# Editing a nanobody against a Paenibacillus DUF952 protein

The surface covered by this nanobody was a mixed patch of helices, strands and loops on a DUF952 domain-containing protein from Paenibacillus. One helical stretch offered two leucines and an arginine, another was polar and acidic, and the loops presented a histidine, a leucine and a tyrosine. No binding was measured: every structure and outcome below was computed by structure prediction.

Target sequence: MTIFHFVGQREWDKARGSKCYEPDSLKSEGFIHCCTRIQISGLARRLCEDQPNILLLEMDEALVKKRVIHEDLYGNNQLFPHIYGELNLDAVIGVYTVESAEGDQVTLTPCIDLL

Starting nanobody (VHH) sequence: QVQLQESGGGLVQAGGSLRLSCAASERLSSFAAMGWFRQGPGKEREFAAAIYIGSGRAYYADSVKGRFTISRDNDKNTVYLQMNSLKPDDTAVYYCAADRFMAVGSIADENQYDYWGQGTQVTVSS

Backbone model:
Amino acid sequence: MTIFHFVGQREWDKARGSKCYEPDSLKSEGFIHCCTRIQISGLARRLCEDQPNILLLEMDEALVKKRVIHEDLYGNNQLFPHIYGELNLDAVIGVYTVESAEGDQVTLTPCIDLL
Amino acid sequence: QVQLQESGGGLVQAGGSLRLSCAASERLSSFAAMGWFRQGPGKEREFAAAIYIGSGRAYYADSVKGRFTISRDNDKNTVYLQMNSLKPDDTAVYYCAADRFMAVGSIADENQYDYWGQGTQVTVSS
């Protein structure tokens, strides 16, 4: 099962020099915000309006060492995957540049050199 | 157009308590999260507390944990910040913020929030 995470390019560049990825949400909330494949387009639309240089991490949930909980914290009747702890980098099986997002469609370009 | 109105600020002595209120112009259930950020004299605005409206789960900055409590009243379209054991370092303008979608980033990141109140001054004297 694959799950996905949006991250800025600067933050990902910093994480690749480390053993694991620890975004700010770990400190504030104790988990990493993720999404499923069908949830990508809705989140990408919002992020592309506000930020340049957004990457999408593709992870194999079976390779994630910390607990993954699919839960509805936001009250919108959707279950979002959350990783309760730091992300081991060997769980990342793909990295994509988010080029554009309109309606239900998102354009992703693989970034093999950022694995 | 969403409006957030803070109230309850004022002058209080160290060790005292205040309760801030943030009234929203629409139902709280239209937001994924609401929170409080604060800006002290000469400082950057920083996270204090936030709550996911649907679940009621609350999160706090380390500097206020155990002293501040965020809560919501859906019937009154209002979020509260109960501030106990106040210190002079808590002196700040406190801003209410809300966001409709919080599935990315961090609830503590002010850039995630689209809607902001005008702020209410809290001054804690020694």
């Amino acid at each position: 099962m694959t799950i996905f995470h949006f991250v800025g390019q600067r933050e990902w560049d910093k994480a690749r020099g480390s053993k694991c990825y620890e975004p700010d949400s770990l400190k504030s909330e104790g988990f990493i915000h993720c999404c499923t494949r069908i949830q990508i387009s809705g989140l990408a639309r919002r992020l592309c309006e506000d930020q340049p240089n957004i990457l999408l991490l593709e992870m194999d949930e079976a390779l994630v060492k910390k607990r993954v909980i699919h839960e509805d914290l936001y009250g919108n009747n959707q279950l979002f995957p959350h990783i309760y702890g730091e992300l081991n980098l060997d769980a990342v099986i793909g990295v994509y540049t988010v080029e554009s997002a309109e309606g239900d469609q998102v354009t992703l370009t693989p970034c093999i050199d950022l694995l | 157009q969403v409006q957030l109105q803070e109230s309850g600020g004022g002058l209080v002595q160290a060790g005292g308590s205040l309760r801030l209120s943030c009234a929203a112009s629409e139902r709280l259930s239209s937001f994924a999260a609401m929170g409080w950020f604060r800006q002290g004299p000469g400082k950057e605005r920083e996270f204090a507390a936030a709550i996911y409206i649907g679940s009621g789960r609350a999160y706090y900055a380390d500097s206020v944990k155990g002293r501040f409590t965020i809560s919501r009243d859906n019937d009154k379209n209002t979020v509260y910040l109960q501030m106990n054991s106040l210190k002079p370092d808590d002196t700040a303008v406190y801003y209410c913020a809300a966001d409709r979608f919080m599935a990315v980033g961090s609830i503590a990141d002010e850039n995630q929030y689209d809607y902001w109140g005008q702020g209410t001054q809290v001054t804690v004297s020694s």

Residues are numbered sequentially along each chain, without an antibody numbering scheme. At the start, the binder's CDR2 loop lay against target residues E29, E71, L73, Y74 and Y84. Its CDR3 loop reached from the target's D24, S25, S28 and E29, past H33, to L43, R46 and L47. Each trial edited the best design so far and was compared with it.

## Trial 1: D99Y and A103G

Both edits fell in CDR3. The binder's D99 formed a salt bridge with the target's R46, while A103 packed against target residues L43, Y74 and F80 and made a backbone hydrogen bond to H33.

Together they gave a predicted gain, and both were carried forward. Y99 had no persistent contact with the target, and the backbone of G103 bonded to Y74 instead of H33. Elsewhere, the binder's A32 came to rest against the target's Y74, and its S106 gained a hydrogen bond to E29. Glycine permits backbone angles that other residues disfavor, so the loop may have settled more comfortably, but neither edit can be credited alone.

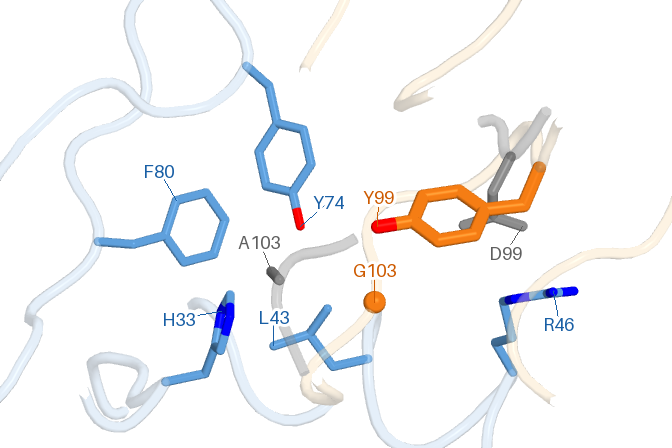
Close-up of D99Y and A103G, with old side chains in gray, new ones in orange, and target residues H33, L43, R46, Y74 and F80 in blue. Dashes in these pictures mark polar contacts in a single prediction; the text goes by what most predictions agree on, which may be fewer bonds.

## Trial 2: Y59F

The binder's Y59, in CDR2, lay against the target's E29. Phenylalanine keeps the ring of tyrosine and drops its hydroxyl.

Predicted affinity was essentially unchanged, and Y59 stayed. F59 still packed on E29 and also met the target's F31. The hydroxyl apparently contributed little, and the extra aromatic contact brought no clear benefit.

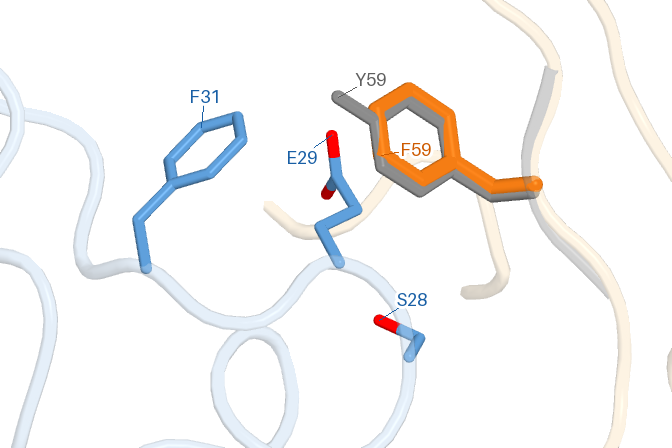
Close-up of Y59F with target residues S28, E29 and F31.

## Trial 3: S55I

In CDR2, the binder's S55 sat against the target's L73 and hydrogen-bonded to its backbone. Isoleucine put a branched hydrocarbon in place of this small polar side chain.

The variant was predicted to bind about as well as the best design so far, which kept its serine. I55 packed on L73 without the hydrogen bond, and the binder's Y52 stopped packing on the target's E29. Hydrophobic contact with the leucine may have offset these losses.

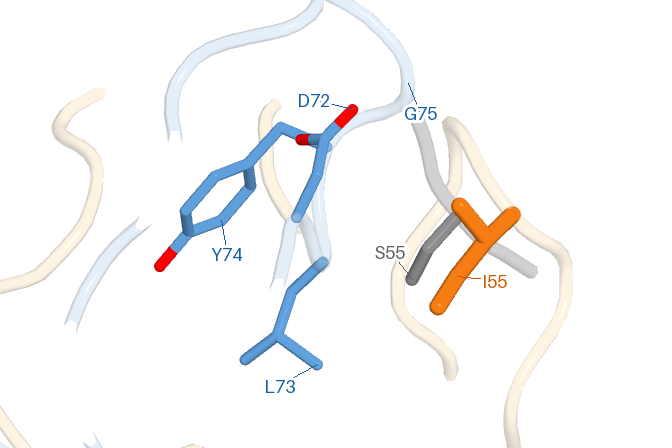
Close-up of S55I with target residues D72, L73, Y74 and G75.

## Trial 4: Y59R and A108Y

This trial exchanged the binder's Y59, which rested on the target's E29, for a positively charged arginine. It also enlarged A108, a CDR3 residue that only grazed the target's S28.

The result was a large predicted loss, and both edits were dropped. The complex could not be modelled with confidence, so there were no reliable new contacts to interpret. Losing the ring at 59 or crowding at 108 could have been responsible. Placing a positive charge near a glutamate was not enough to secure this pair.

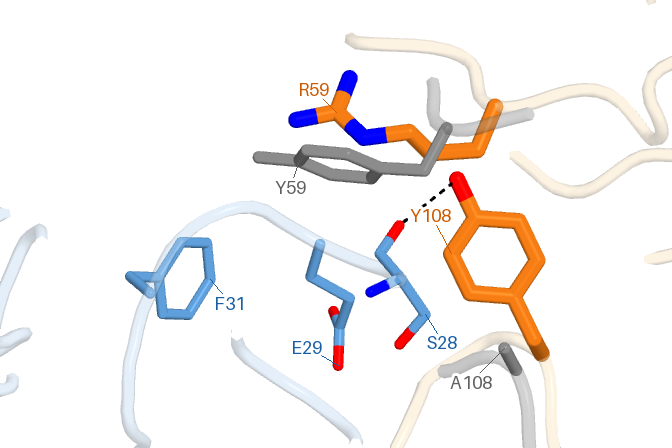
Close-up of Y59R and A108Y with target residues S28, E29 and F31.

## Trial 5: G105A

The binder's G105, in CDR3, made a backbone hydrogen bond to the target's H33. Alanine added a single methyl group.

Predicted binding held steady, and the glycine remained. A105 only brushed the target's E29 and H33, and the hydrogen bond was gone. That bond therefore seemed dispensable.

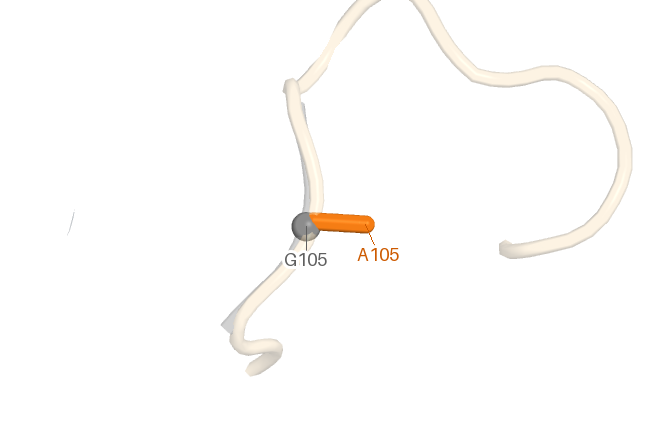
Close-up of G105A, with no target residue near enough to be drawn.

## Trial 6: G54I

G54, in the binder's CDR2, made only glancing contact with the target's Y74 and G75. Isoleucine introduced bulk right beside the backbone.

Predicted affinity fell sharply, and the edit was discarded. No dependable binding pose emerged, leaving the cause uncertain. The loop may have needed a backbone shape that favors glycine, or there may have been too little room for a side chain.

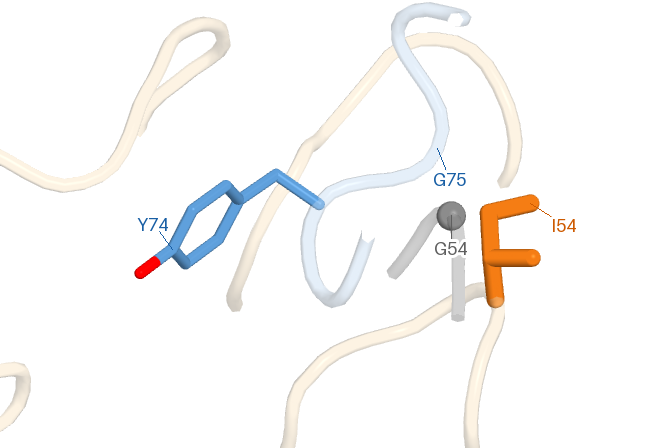
Close-up of G54I with target residues Y74 and G75.

## Trial 7: G105L

Here the binder's G105, with its backbone bond to the target's H33, became a leucine, considerably larger than the alanine tried earlier.

There was no appreciable predicted change, so G105 stayed. L105 skimmed the target's H33 and Q51 without the hydrogen bond, and the binder's Y52 no longer packed on E29. The flexible aliphatic side chain seemed to be accommodated without finding anything useful to pack against.

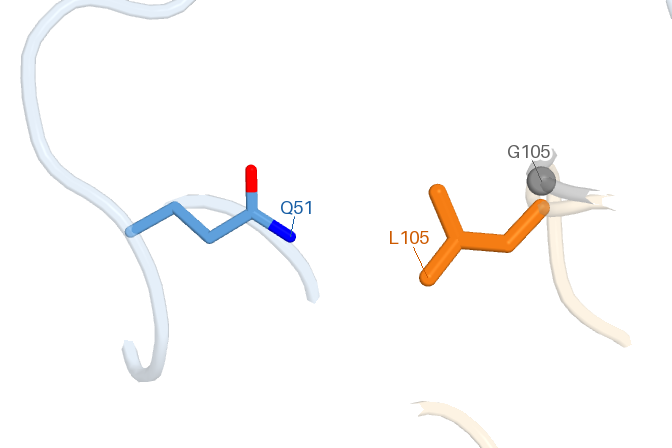
Close-up of G105L with target residue Q51.

## Trial 8: F101L

In the best design so far, the binder's F101, in CDR3, packed against the target's R46. Leucine kept the position hydrophobic but made it smaller and branched.

This edit was predicted to boost binding and was carried forward. L101 contacted L43 and L47 as well as R46, all on one helical stretch of the target. The binder's Y52 gained a hydrogen bond to H33, and its M102 gained packing on N76. Against this, the hydrogen bond from binder S106 to target E29 and the salt bridge from binder D114 to target R46 disappeared. Leucine probably fitted among the helix's side chains better than a flat ring, enough to outweigh those losses.

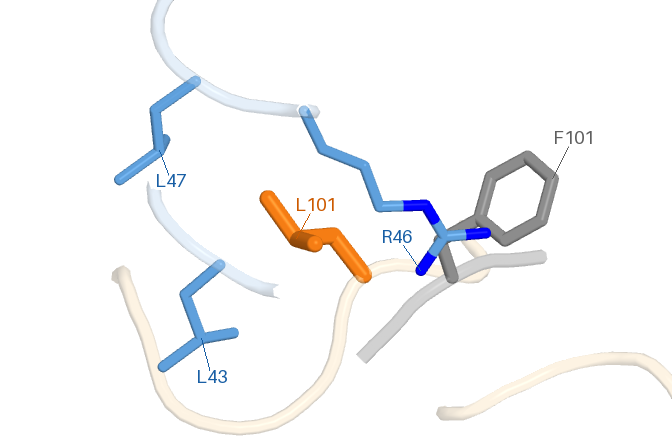
Close-up of F101L with target residues L43, R46 and L47.

## Trial 9: G54I and V104P

The binder's G54, lightly touching target residues L73, Y74 and G75, again became isoleucine. In CDR3, V104, which packed on the target's L43 and L47, became proline.

The pair was predicted to bind much more weakly and was not kept. The nanobody shifted on the target, with I54 against G75 and P104 against F6, L43 and L47. Some new contacts formed, but the binder's A32 lost its packing on Y74, and its Y52 lost both packing on E29 and the bond to H33. Since G54I alone had caused a large predicted loss, it could account for this one, leaving the proline's effect unknown.

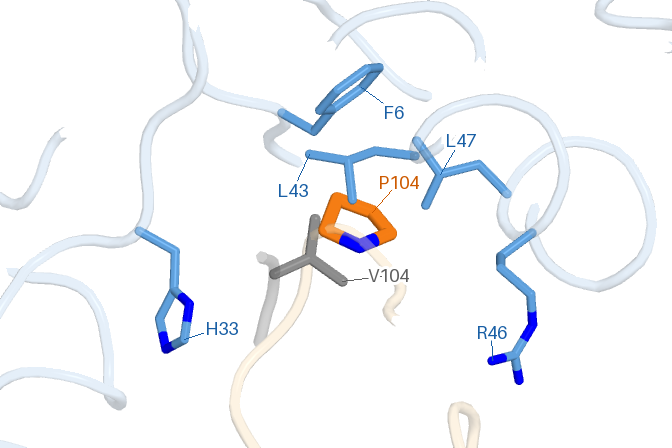
Close-up of V104P with target residues F6, H33, L43, R46 and L47.

## Trial 10: R100E

The binder's R100, in CDR3, was in marginal contact with the target's R46. Glutamate reversed its charge.

Predicted affinity fell, and R100 was retained. E100 did form a salt bridge with R46, so the contacts do not explain the loss. An exposed ion pair may barely repay the cost of displacing water, and the arginine may have helped to shape its own loop.

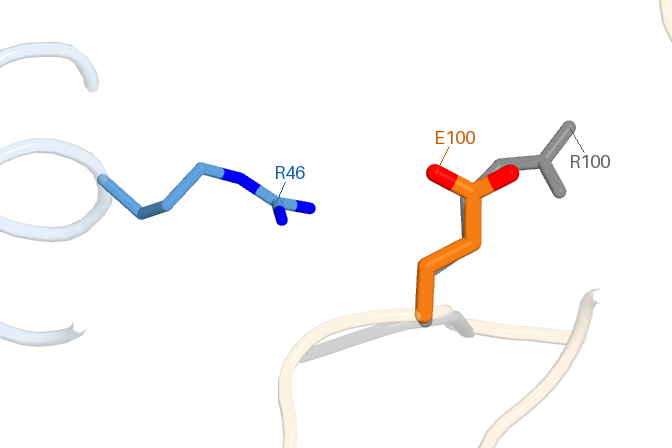
Close-up of R100E with target residue R46.

## Trial 11: V104Y

The binder's V104 sat against the target's L43 and L47. Tyrosine offered a longer, aromatic side chain with a polar tip.

The variant was predicted to bind more tightly and became the best design so far. Y104 kept the contact with L47, gave up L43, reached the target's strand residues F6 and I54, and hydrogen-bonded to Q51. The salt bridge between binder D114 and target R46 also returned. The ring probably filled hydrophobic space that valine was too short to reach.

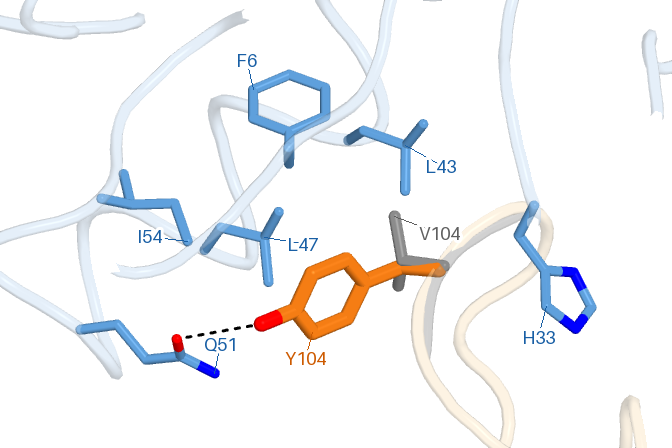
Close-up of V104Y with target residues F6, H33, L43, L47, Q51 and I54.

## Trial 12: L101Q and Y104L

The binder's L101 packed on target residues L43, R46 and L47, and its Y104 packed on F6, L47 and I54 while bonding to Q51. The edits made the first position polar and the second aliphatic.

A predicted loss followed, so L101 and Y104 stayed. Q101 retained only R46. L104 lay against L43, R46 and L47 and made a backbone bond to H33, but lost F6, I54 and Q51. The binder's Y52 and S55 each lost a hydrogen bond too. Poorer hydrophobic packing is a plausible cause, although the two edits' shares cannot be separated.

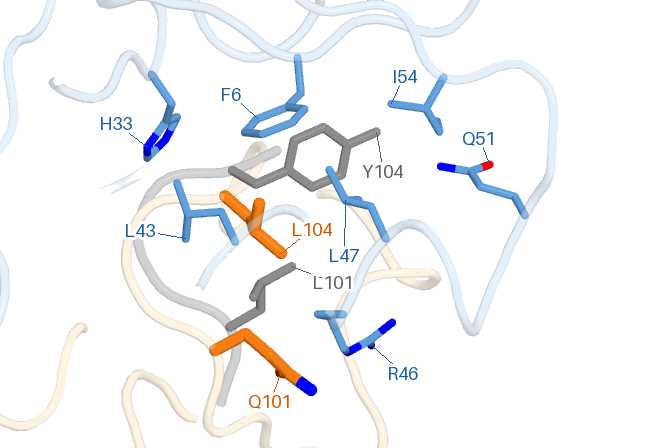
Close-up of L101Q and Y104L with target residues F6, H33, L43, R46, L47, Q51 and I54.

## Trial 13: G105H

The binder's G105, still bonded through its backbone to the target's H33, was replaced by histidine, which carries a polar ring.

This was predicted to diminish binding greatly, and the glycine was kept. H105 hydrogen-bonded to the target's Q51, while three other contacts vanished: binder Y104 with target I54, S106 with D24, and the backbone-to-backbone bond of S55 with L73. Alanine and leucine had given up the H33 bond harmlessly, so its absence is an unlikely explanation. More probably, the ring disturbed the neighboring Y104, which had been a valine in those earlier trials.

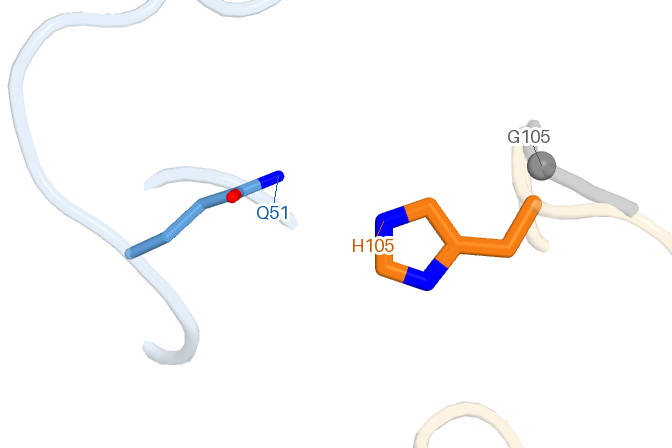
Close-up of G105H with target residue Q51.

## Trial 14: G103L

The binder's G103 made a backbone hydrogen bond to the target's Y74. Leucine added a sizeable hydrophobic side chain at this point in CDR3.

Predicted affinity dropped steeply, and the edit was set aside. L103 packed on the target's L43 and F80 but lost the bond to Y74. Although Y104 gained packing on Q51, the binder's L101 parted from L47, its M102 from F80, and its G105 from the bond with H33. Leucine seemed to win its contacts by displacing its neighbors, which suggests space for only a small residue.

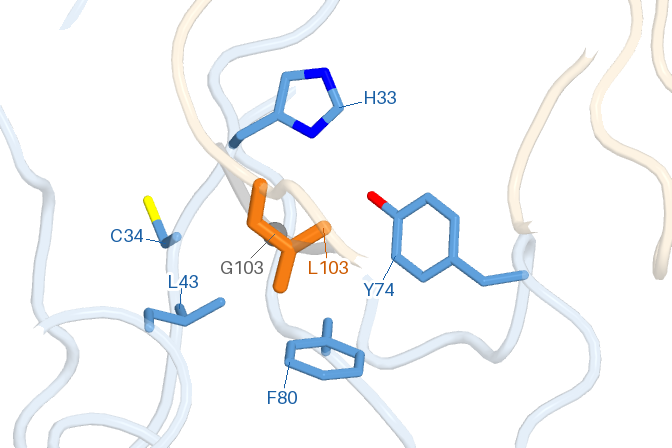
Close-up of G103L with target residues H33, C34, L43, Y74 and F80.

## Trial 15: D114G

D114, near the end of the binder's CDR3, formed a salt bridge with the target's R46. Glycine removed the side chain altogether.

The outcome was a large predicted loss, and D114 remained. G114 made no lasting target contact. The binder's L101 also came away from the target's L43 and L47, and Y104 from I54. Such distant changes suggest that the aspartate helped to position CDR3 as well as pairing with the arginine.

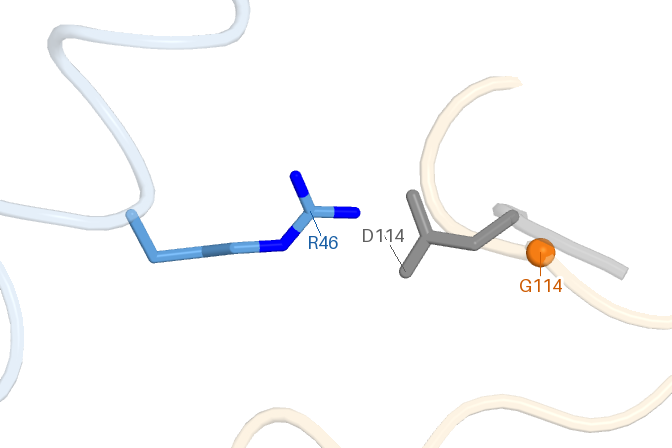
Close-up of D114G with target residue R46.

## Trial 16: G54P

The binder's G54 lay lightly against target residues L73, Y74 and G75. Proline replaced the most flexible backbone with the most restricted one.

The design was predicted to bind far more weakly, so G54 stayed. P54 packed on Y74 and G75, but the binder's A32 lost Y74, and its Y52 lost L73 and the hydrogen bond to H33. Binder D114 also ended up near the like-charged D50 of the target. As with isoleucine, the likely problem was that CDR2 needed glycine's small size or backbone freedom.

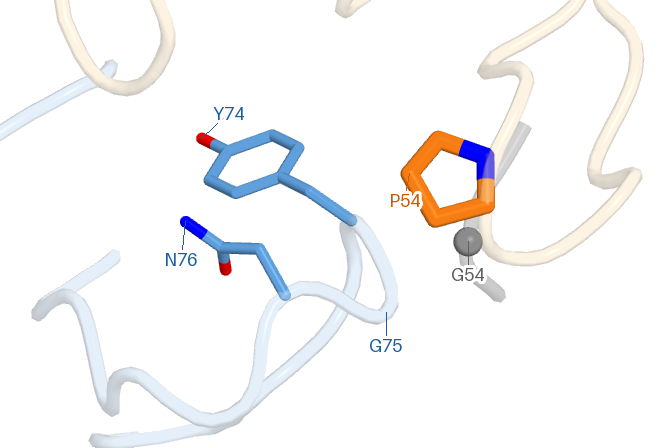
Close-up of G54P with target residues Y74, G75 and N76.

## Trial 17: D114M

The binder's D114, the salt-bridge partner of the target's R46, became methionine, a long but uncharged residue.

Predicted affinity fell a long way, and the aspartate was retained. M114 scarcely reached R46, and the binder's S106 lost its packing on the target's D24. With glycine and methionine both faring badly, the carboxylate appeared to matter. The bridge may not be the whole reason, since F101L had brought a predicted gain while losing it.

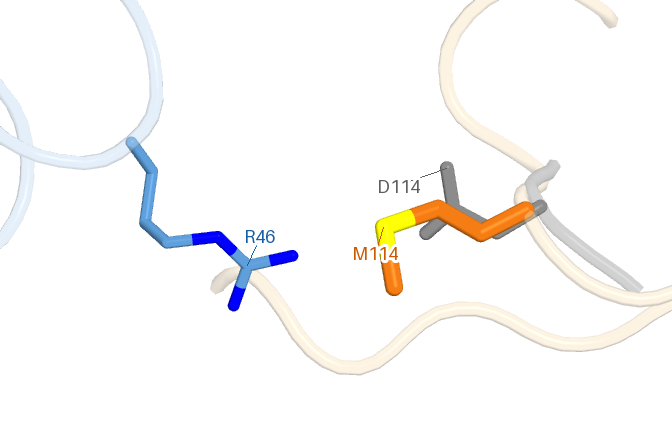
Close-up of D114M with target residue R46.

## Trial 18: Y104H

The binder's Y104 packed on the target's F6, L47 and I54 and hydrogen-bonded to Q51. Histidine offered a smaller, more polar aromatic ring.

Predicted binding was about the same, and Y104 was kept. H104 held on to F6 and L47 without the I54 contact or the Q51 bond. This suggests that a ring against F6 and L47 supplied most of the benefit.

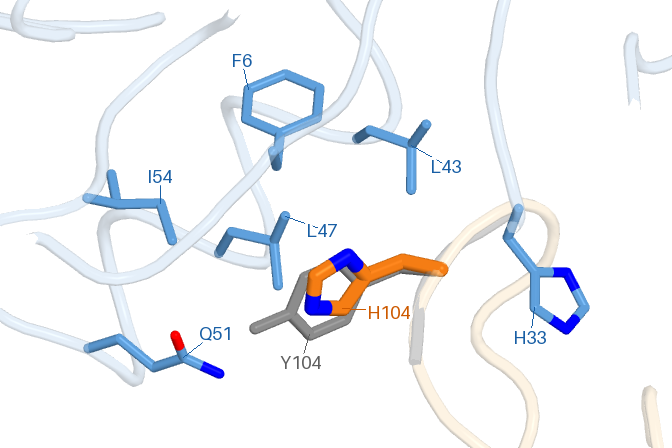
Close-up of Y104H with target residues F6, H33, L43, L47, Q51 and I54.

## The final design

The best design overall came from trial 11 and carried D99Y, F101L, A103G and V104Y, all in CDR3. It was predicted to bind far more tightly than the starting nanobody, and its interface was modelled with confidence.

Final nanobody sequence: QVQLQESGGGLVQAGGSLRLSCAASERLSSFAAMGWFRQGPGKEREFAAAIYIGSGRAYYADSVKGRFTISRDNDKNTVYLQMNSLKPDDTAVYYCAAYRLMGYGSIADENQYDYWGQGTQVTVSS

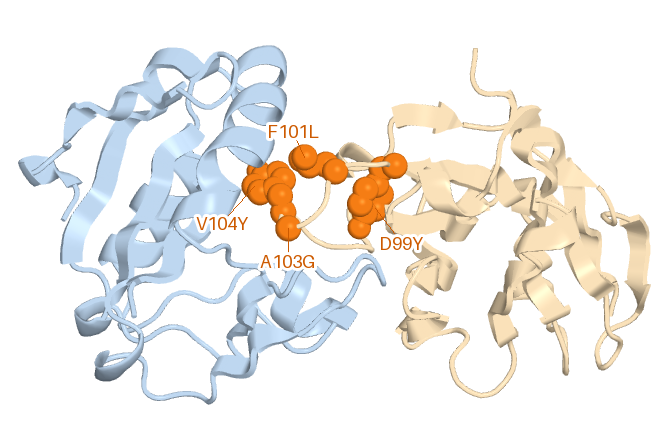
The whole final complex, with the target in pale blue, the binder in pale orange, and side chains that differ from the start as orange spheres.

## What this target wants from a binder

The predictions favored a close fit to the target's hydrophobic patch: leucine at binder position 101 against L43, R46 and L47, and an aromatic ring, tyrosine or histidine, at 104 against F6 and L47. They also favored aspartate at 114, opposite the target's R46, and glycine at 54 and 103, where the binder's loops passed close to Y74.

The binder's Y52, R57, M102, S106 and I107 supplied much of the remaining interface, including a salt bridge from R57 to the target's E71, but were never edited. There was latitude for isoleucine at 55, phenylalanine at 59, and alanine or leucine at 105, at least in the designs where these were tried.

The predictions argued against isoleucine or proline at binder position 54, glutamate at 100, leucine at 103, histidine at 105 and removal of the acid at 114. They also disfavored the pairs Y59R with A108Y and L101Q with Y104L. A new contact was no guarantee of a predicted gain, particularly when it came at the expense of those around it.